A nanobody against a DUF1488 domain-containing protein

The surface that this nanobody covers on its target, a DUF1488 domain-containing protein, takes in the edge of the N-terminal strand, a helix bearing both aliphatic and acidic side chains, and a patch near the C-terminus. Every statement about binding rests on a prediction, and the structures too are computed rather than measured.

Target sequence: MSVYVDEGFRPCVTECATVAFRVCCDDRAQIFEVSAEALVTYCGAASKRKQDLLVAFEDAQLEILSVAAQKWTFRPTEPVRLGLDEFRMVRH

Starting nanobody: EVQLVESGGGLVQPGRSLTLSCAASGFTGIIDAMGWYRQAPGKQRELVAAIWGIMTVEADSVKGRFTISRDNAKNSIYLQMNSLRPEDTALYYCAAVNLALNVKYWGQGTQVTVSS

Co-folded model of the target and the binder:
Amino acid sequence: MSVYVDEGFRPCVTECATVAFRVCCDDRAQIFEVSAEALVTYCGAASKRKQDLLVAFEDAQLEILSVAAQKWTFRPTEPVRLGLDEFRMVRH
Amino acid sequence: EVQLVESGGGLVQPGRSLTLSCAASGFTGIIDAMGWYRQAPGKQRELVAAIWGIMTVEADSVKGRFTISRDNAKNSIYLQMNSLRPEDTALYYCAAVNLALNVKYWGQGTQVTVSS
């Protein structure tokens, strides 16, 4: 199954201090939000400032997508959150 | 000791194809995902394609032109690059992650140059 990160949906920092991004598969899409805490703890963000979160998101996409794969549903009534628990849970 | 070794880079004309290879060795744990990043001069390194389990992802800028694949028996991944453009010029890096250890491994990189 082949998916792609939708660059037409620019990664952005939300009002809840998350980085939102969209993944497409066939004609379906799913939005994920990575928390600032996860970006700092697991993805190397230097701080919770917007630019630092975006740089970390860009650099750690392989890790973020690997965690997101544990939560693919492609039934998007809401964005799926990837926080500290989600990053921690893939380590068990 | 974990090693990722890239090969297959070179100088090619626009519209041509290249295949990059990355051989992984020395892993004692699980590789959760592998992928290709690229870095052009003066730019941040960006993910180009990734593979984990049966799933693949490609950057939108290379969709339809690049295909990632894996040979589990050889512990290797490949990037088939078709319809190459000058903007694909970059140093291409193989990466692998072990999520349980929170570790990402990098290769040394292989240069791809697309120029008339």
């Amino acid at each position: 199954m082949s998916v792609y990160v939708d660059e037409g949906f620019r990664p952005c920092v939300t009002e809840c201090a998350t980085v939102a991004f969209r993944v497409c598969c066939d004609d379906r899409a799913q939005i994920f939000e990575v928390s600032a805490e996860a970006l700092v703890t697991y993805c190397g963000a230097a701080s919770k400032r917007k630019q630092d979160l975006l740089v970390a998101f860009e650099d750690a996409q392989l890790e973020i997508l690997s965690v997101a794969a544990q939560k693919w549903t492609f039934r998007p009534t809401e964005p799926v959150r990837l926080g500290l628990d989600e990053f921690r849970m893939v380590r068990h | 000791e974990v090693q990722l070794v890239e090969s297959g880079g070179g100088l090619v004309q626009p519209g041509r194809s290249l295949t990059l290879s990355c051989a992984a060795s020395g892993f004692t744990g699980i590789i959760d995902a592998m992928g290709w990043y690229r870095q052009a001069p003066g730019k941040q390194r960006e993910l180009v394609a990734a593979i984990w389990g049966i799933m693949t992802v490609e950057a939108d800028s290379v969709k339809g032109r690049f295909t990632i694949s894996r040979d589990n028996a050889k512990n290797s991944i490949y990037l088939q690059m078709n319809s190459l453009r000058p903007e694909d010029t970059a140093l291409y890096y193989c990466a692998a992650v072990n999520l349980a250890l929170n570790v990402k491994y990098w290769g040394q990189g292989t240069q791809v140059t697309v120029s008339s």

Numbering is sequential along each chain and follows no antibody scheme. In the starting model, the binder's CDR2 pairs with the backbone of target Met1 and Val3. Its framework, CDR1 and CDR3 gather around target Leu62 on the helix, and CDR3 reaches on to target Arg91. Each step makes one or more substitutions in the running best, initially the starting nanobody, and is compared with it.

The first step, Ile54 to Trp in CDR2, leaves predicted affinity about the same. Both residues make a backbone hydrogen bond with target Met1, and the indole also rests against that methionine. The added contact brings no evident benefit, and Ile54 stays.

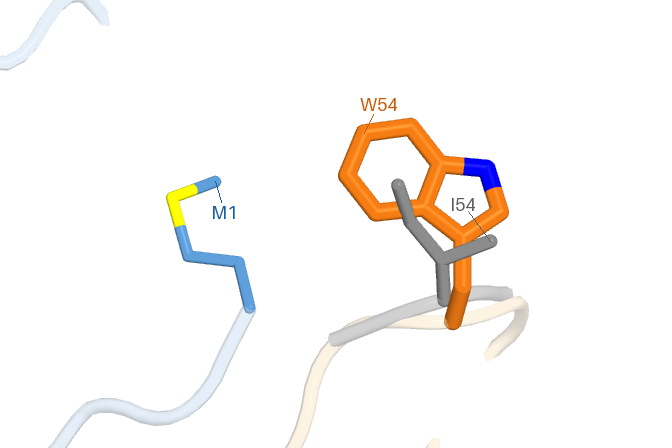
Ile54 to Trp beside target Met1, with the old side chain in gray, the new one in orange and the target in blue. Only one of the repeated predictions is pictured each time, with dashes for its possible hydrogen bonds; the text counts only contacts that most of the models share.

Ala100 to Asp, in CDR3, ranks about level with the running best. A carboxylate could in principle pair with target Arg91, but the aspartate only lies against it, as the alanine does. Elsewhere, binder Glu58 loses its hydrogen bond to target Ser2. The substitution is not kept.

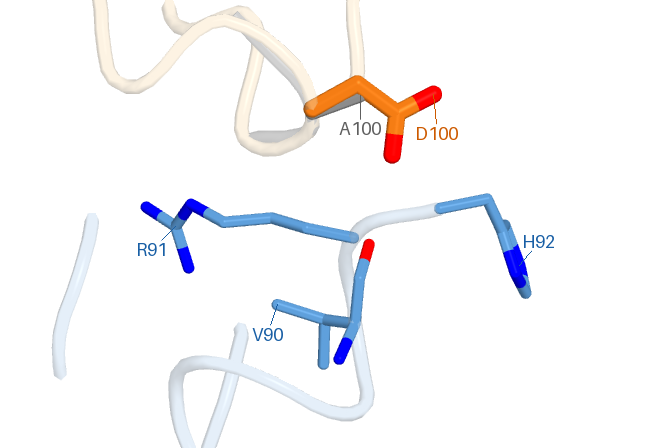
Ala100 to Asp, with target Val90, Arg91 and His92.

Ile54 to Phe is computed to be roughly neutral. The backbone hydrogen bond with target Met1 persists, and the ring finds nothing on the target to lean on. A contact made through the main chain can be supplied by either residue, which probably explains the tie. Isoleucine is retained.

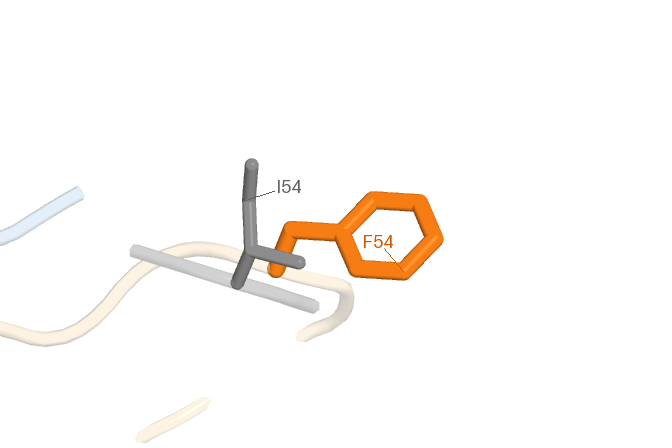
Ile54 to Phe, with no target residue near enough to be drawn.

The next step combines Glu58 to Tyr in CDR2 with Val97 to Leu in CDR3, and predicted affinity increases. Tyr58 gives up the glutamate's hydrogen bond to target Ser2, but lies against target Tyr4 and extends the backbone pairing from Val3 to Val5. Leu97 meets target Leu62 and Glu63, as the valine does. Binder Ser61 gains a hydrogen bond to target Glu7, while some packing is lost elsewhere. The longer strand pairing is a plausible cause, although neither substitution can be credited alone. Both are carried forward.

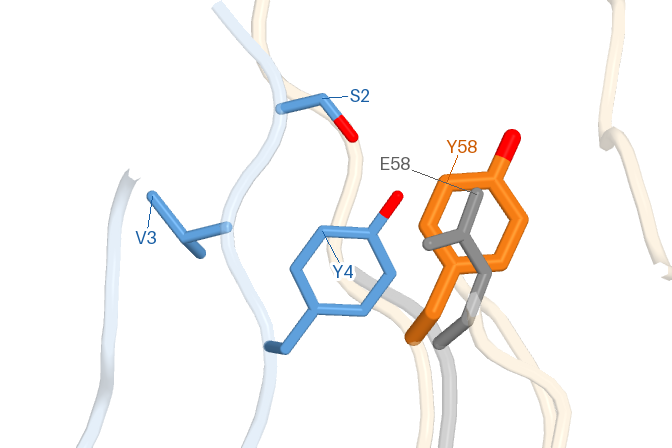
Glu58 to Tyr, with target Ser2, Val3 and Tyr4.

With Ala33 to Asn in CDR1, the design ranks far worse. The alanine's methyl group sits against target Leu62, whereas the variant cannot be placed reliably on the target. A larger, polar amide is probably hard to fit beside that leucine, where it would shed water without an obvious hydrogen-bonding partner. Ala33 stays.

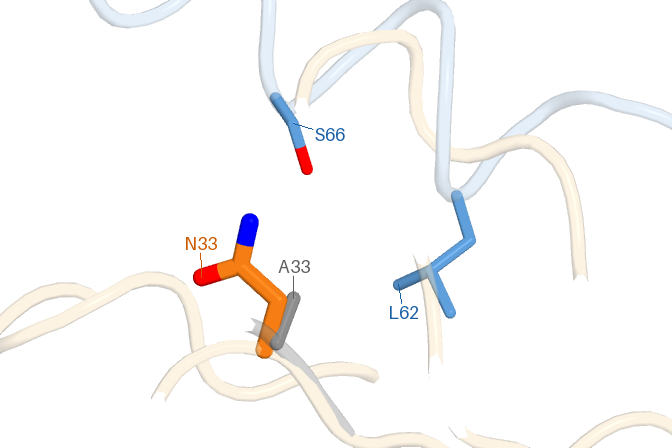
Ala33 to Asn, laid onto the earlier design's pose, with target Leu62 and Ser66.

Leu97 to Arg is predicted to destabilize the complex severely. The leucine touches both Leu62 and Glu63 of the target, and although arginine might pair with the glutamate, no dependable binding mode emerges. Valine and leucine both fit here, which suggests that the position needs a compact aliphatic group to cover Leu62. Leucine is kept.

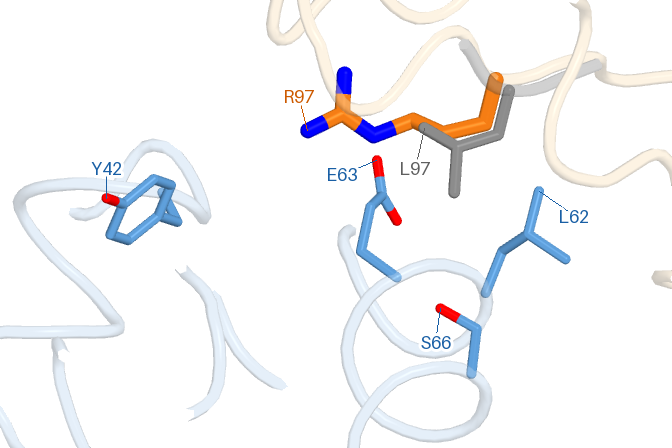
Leu97 to Arg, with target Tyr42, Leu62, Glu63 and Ser66.

Ala100 to Asn underperforms in silico by a wide margin. The alanine only grazes target Arg91, yet the variant yields no trustworthy model of the complex. The contacts do not explain this, particularly as the similarly sized aspartate is tolerated in the starting design. Ala100 remains.

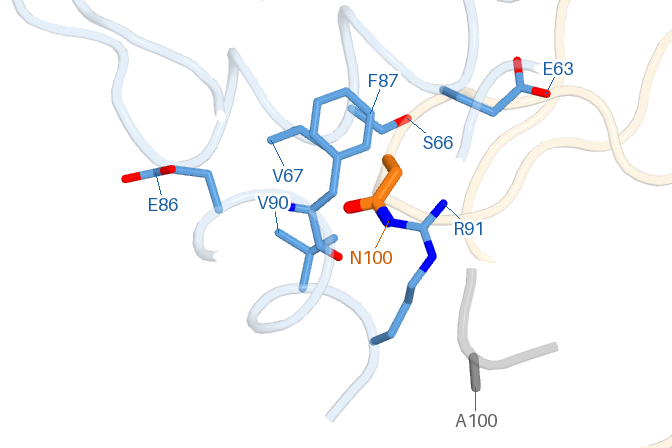
Ala100 to Asn, laid onto the earlier design's pose, with target residues including Glu63, Phe87, Val90 and Arg91.

Predicted affinity is little changed by Asn102 to His in CDR3. The asparagine hydrogen-bonds to target Arg91, while the histidine lies against target Tyr42 and Phe87 and bonds to the Phe87 backbone. Binder Thr56 gains a hydrogen bond to target Met1, but those from binder Ser61 to target Glu7 and from binder Leu99 to Arg91 disappear. Gains and losses appear to cancel, and Asn102 stays.

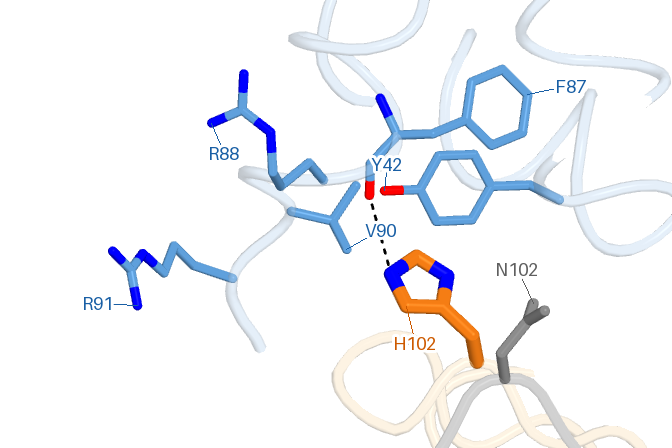
Asn102 to His, with target Tyr42, Phe87, Arg88, Val90 and Arg91.

Lys104 to Ile, also in CDR3, is computed to be highly unfavorable. The lysine forms salt bridges with target Asp59 and Glu63 and donates a hydrogen bond to the Asp59 backbone. With isoleucine, the nanobody's placement becomes uncertain. A short hydrocarbon can offer neither charge nor hydrogen bonds to this acidic stretch of helix, which is the likely reason. The lysine is retained.

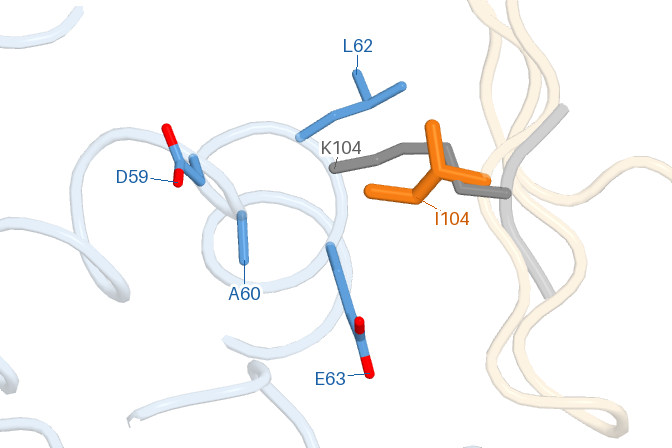
Lys104 to Ile, with target Asp59, Ala60, Leu62 and Glu63.

Ile54 to Glu ranks better and becomes part of the running best. The glutamate makes the same backbone hydrogen bond with target Met1 and nothing more, so the contacts do not account for the gain. One possibility is that a largely exposed position suits a charged side chain, which would also fit the indifference among isoleucine, tryptophan and phenylalanine.

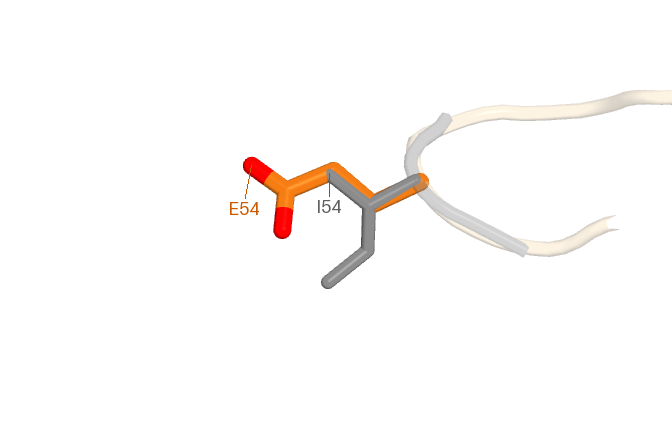
Ile54 to Glu, with no target residue close enough to appear.

Tyr58 to Arg performs about as well in silico as the running best. Arginine loses the ring's contact with target Tyr4 but preserves the backbone hydrogen bonds with target Val3 and Val5. This suggests that the strand pairing matters more here than the aromatic contact. Tyr58 stays.

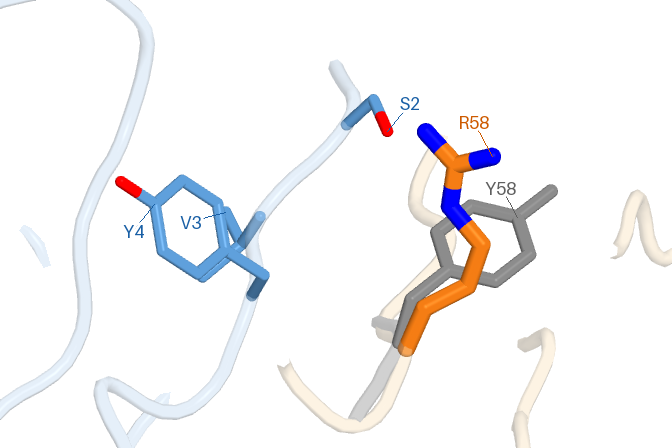
Tyr58 to Arg, with target Ser2, Val3 and Tyr4.

Trp52 to Ile, in CDR2, is predicted to stabilize the complex. The indole spreads over target Leu65, Ser66, Ala69 and Trp72, whereas isoleucine reaches only Leu65 and Ser66. Binder Glu54 also loses its backbone bond with target Met1, and binder Val57 its contact with Leu65. These losses do not explain an improvement, though a smaller aliphatic group may seat more comfortably against the helix. Ile52 is carried forward.

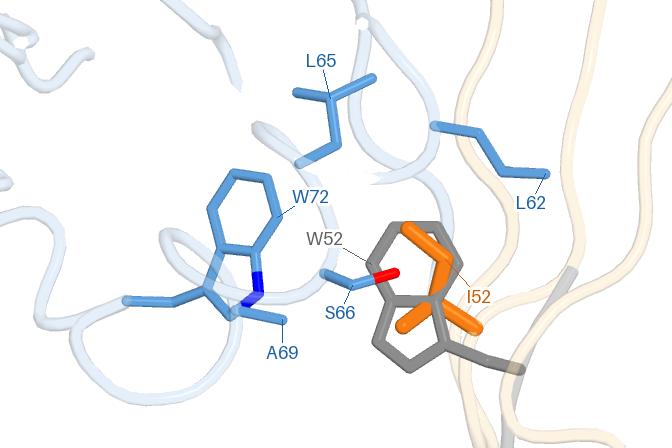
Trp52 to Ile, with target Leu62, Leu65, Ser66, Ala69 and Trp72.

With Ala95 to Trp, at the base of CDR3, predicted affinity decreases sharply. The alanine scarcely reaches target Leu62, while the tryptophan presses on both Leu62 and Glu63. Binder Met55 gains a contact with target Ala69, but in the framework Tyr37 loses its hydrogen bond to target Asp59 and Gln44 lets go of target Val55. The bulky ring seems to wedge the helix away from the framework. Alanine is kept.

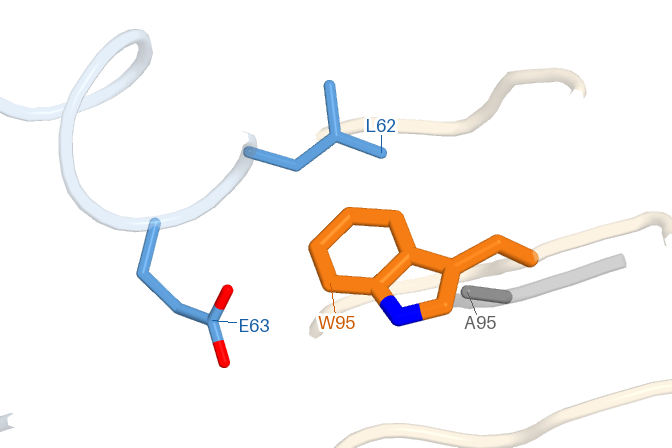
Ala95 to Trp, with target Leu62 and Glu63.

Thr56 to Asn in CDR2 leaves the ranking essentially unchanged. The threonine's side-chain hydrogen bonds to target Met1 and Ser2 are lost, while the backbone pairing with Met1 and Val3 survives. Again the main chain appears to do most of the work along this strand. Thr56 remains.

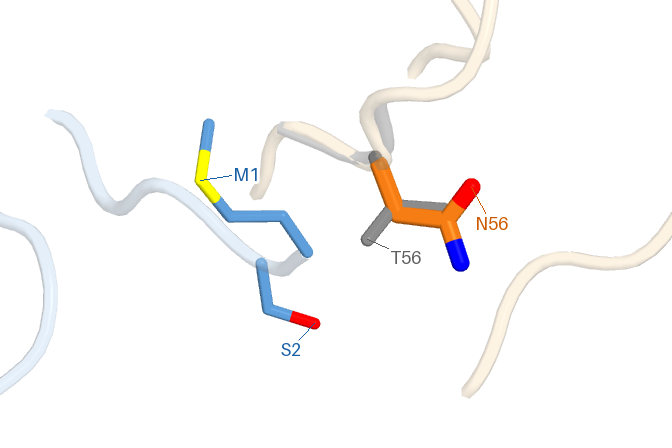
Thr56 to Asn, with target Met1 and Ser2.

Met55 to Asn, next door, is computed to be favorable. Both side chains lie against target Met1 and Trp72, and the new contacts arise elsewhere. Binder Arg45 forms a salt bridge with target Asp59, binder Tyr37 settles against the same aspartate, and binder Ile52 reaches target Leu62. The shorter residue may let the nanobody sit more closely on the helix. Asn55 joins the running best.

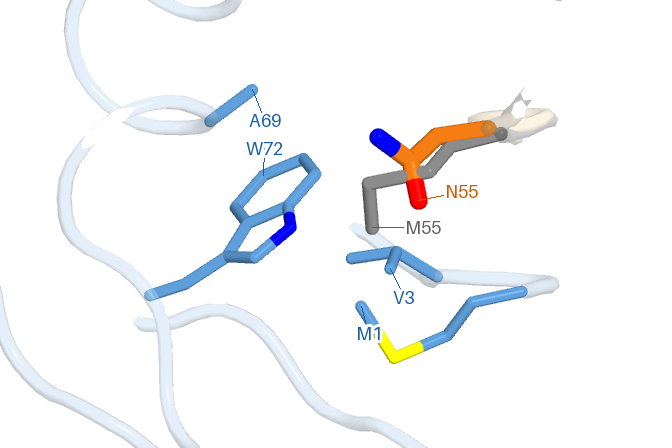
Met55 to Asn, with target Met1, Val3, Ala69 and Trp72.

Val57 to Leu in CDR2 ranks worse. Valine touches only target Val3, and leucine adds target Leu65 and Trp72, so no lost contact explains the decline. Side chains branched at the beta carbon favor an extended backbone, and leucine may support the paired strand less well. Valine stays.

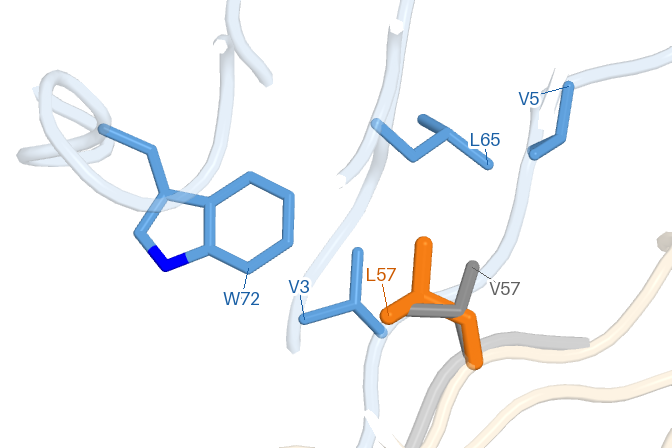
Val57 to Leu, with target Val3, Val5, Leu65 and Trp72.

Asn55 to Trp underperforms the running best in silico. The indole keeps the contacts with target Met1 and Trp72 and adds Val3, Val23, Ala68 and Ala69. Further along, however, binder Tyr58 loses its contact with target Tyr4 and its backbone bond with Val5, and binder Asp60 replaces Glu46 as the like charge near target Glu7. Making room for the ring probably costs part of the strand pairing. Asn55 is retained.

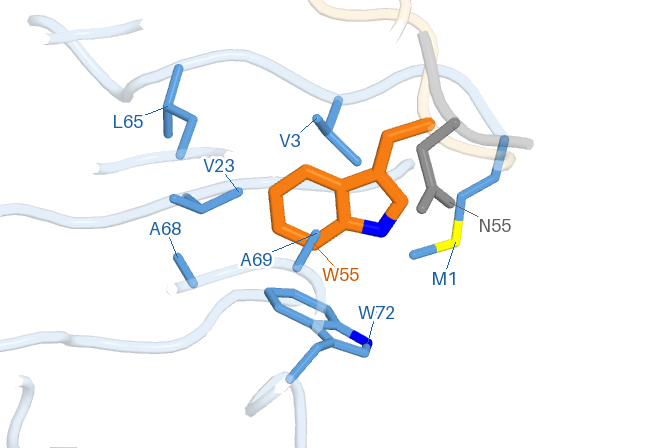
Asn55 to Trp, with target residues including Met1, Val3, Val23, Ala69 and Trp72.

Val57 to Ile has no clear effect on predicted affinity. The side chain trades a contact with target Val3 for one with Trp72. Isoleucine is as large as leucine but branched like valine, so the tie supports the idea that shape matters here more than size. Val57 remains.

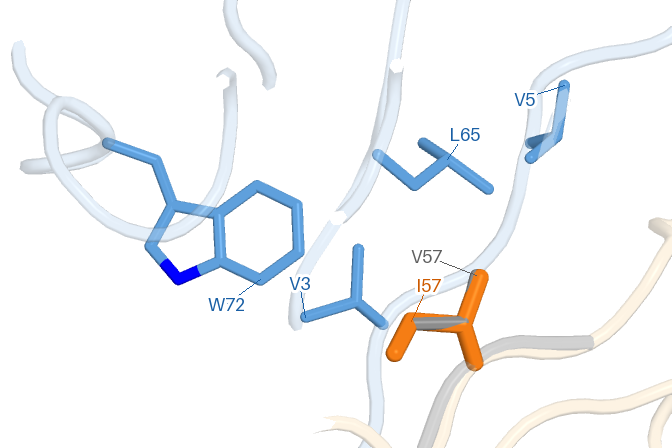
Val57 to Ile, with target Val3, Val5, Leu65 and Trp72.

Asn102 to Tyr ranks on a par with the running best. The tyrosine lies among target Tyr42, Glu63, Val67, Phe87 and Val90 and hydrogen-bonds to the Phe87 backbone. In exchange, the asparagine's bond to target Arg91 goes, as does binder Leu99's hold on that arginine. As with histidine, one set of contacts seems merely to replace another, and Asn102 is kept.

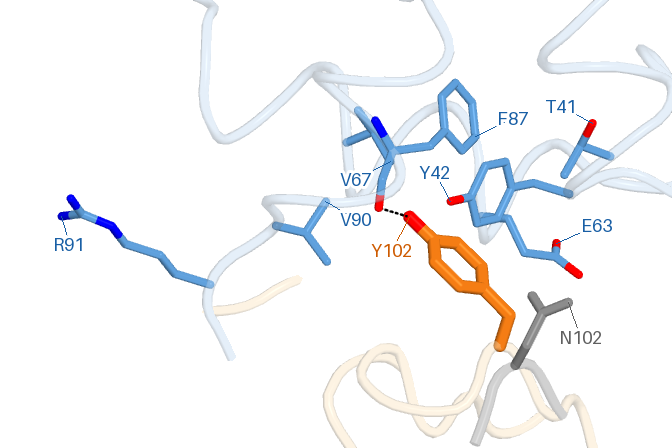
Asn102 to Tyr, with target residues including Tyr42, Val67, Phe87, Val90 and Arg91.

The best design overall carries Trp52 to Ile, Ile54 to Glu, Met55 to Asn, Glu58 to Tyr and Val97 to Leu. It ranks far better than the starting nanobody, and its interface is predicted with confidence.

Final nanobody: EVQLVESGGGLVQPGRSLTLSCAASGFTGIIDAMGWYRQAPGKQRELVAAIIGENTVYADSVKGRFTISRDNAKNSIYLQMNSLRPEDTALYYCAALNLALNVKYWGQGTQVTVSS

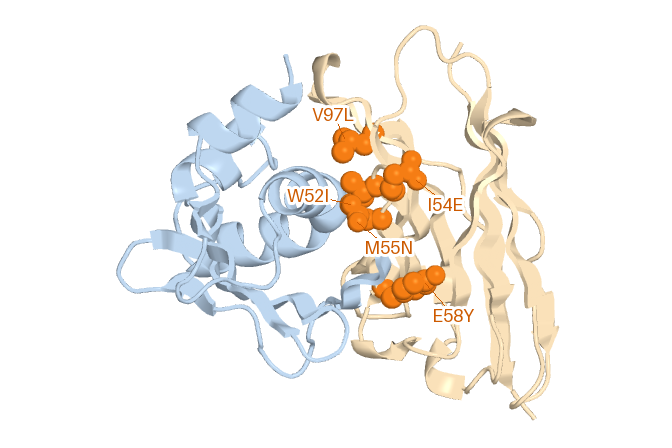
The final complex, with the target in pale blue, the binder in pale orange and the side chains that differ from the start as orange spheres.

The predictions favor a binder whose CDR2 pairs with the target's backbone from Met1 to Val5. Along that strand, binder positions 56 and 58 tolerate some variation, while the preferred residues are glutamate at 54, a modest side chain such as asparagine at 55, and valine or isoleucine at 57. On the helix, the predictions favor compact nonpolar groups around target Leu62, supplied by binder Ala33, Ile52 and Leu97. Around these, binder Lys104 and Arg45 answer the charges of target Glu63 and Asp59, and framework Tyr37 and Gln44 hydrogen-bond to the target's backbone. Binder Leu99 and Asn102 hold target Arg91, with a ring at 102 an even trade.

The substitutions to avoid, by these predictions, are those that put polar or charged groups at binder positions 33 and 97, remove the charge at 104, introduce asparagine at 100 or leucine at 57, or force tryptophan into 55 or 95. On this surface, extra contact from a larger side chain appears to be worth less than keeping both the strand and the helix well seated.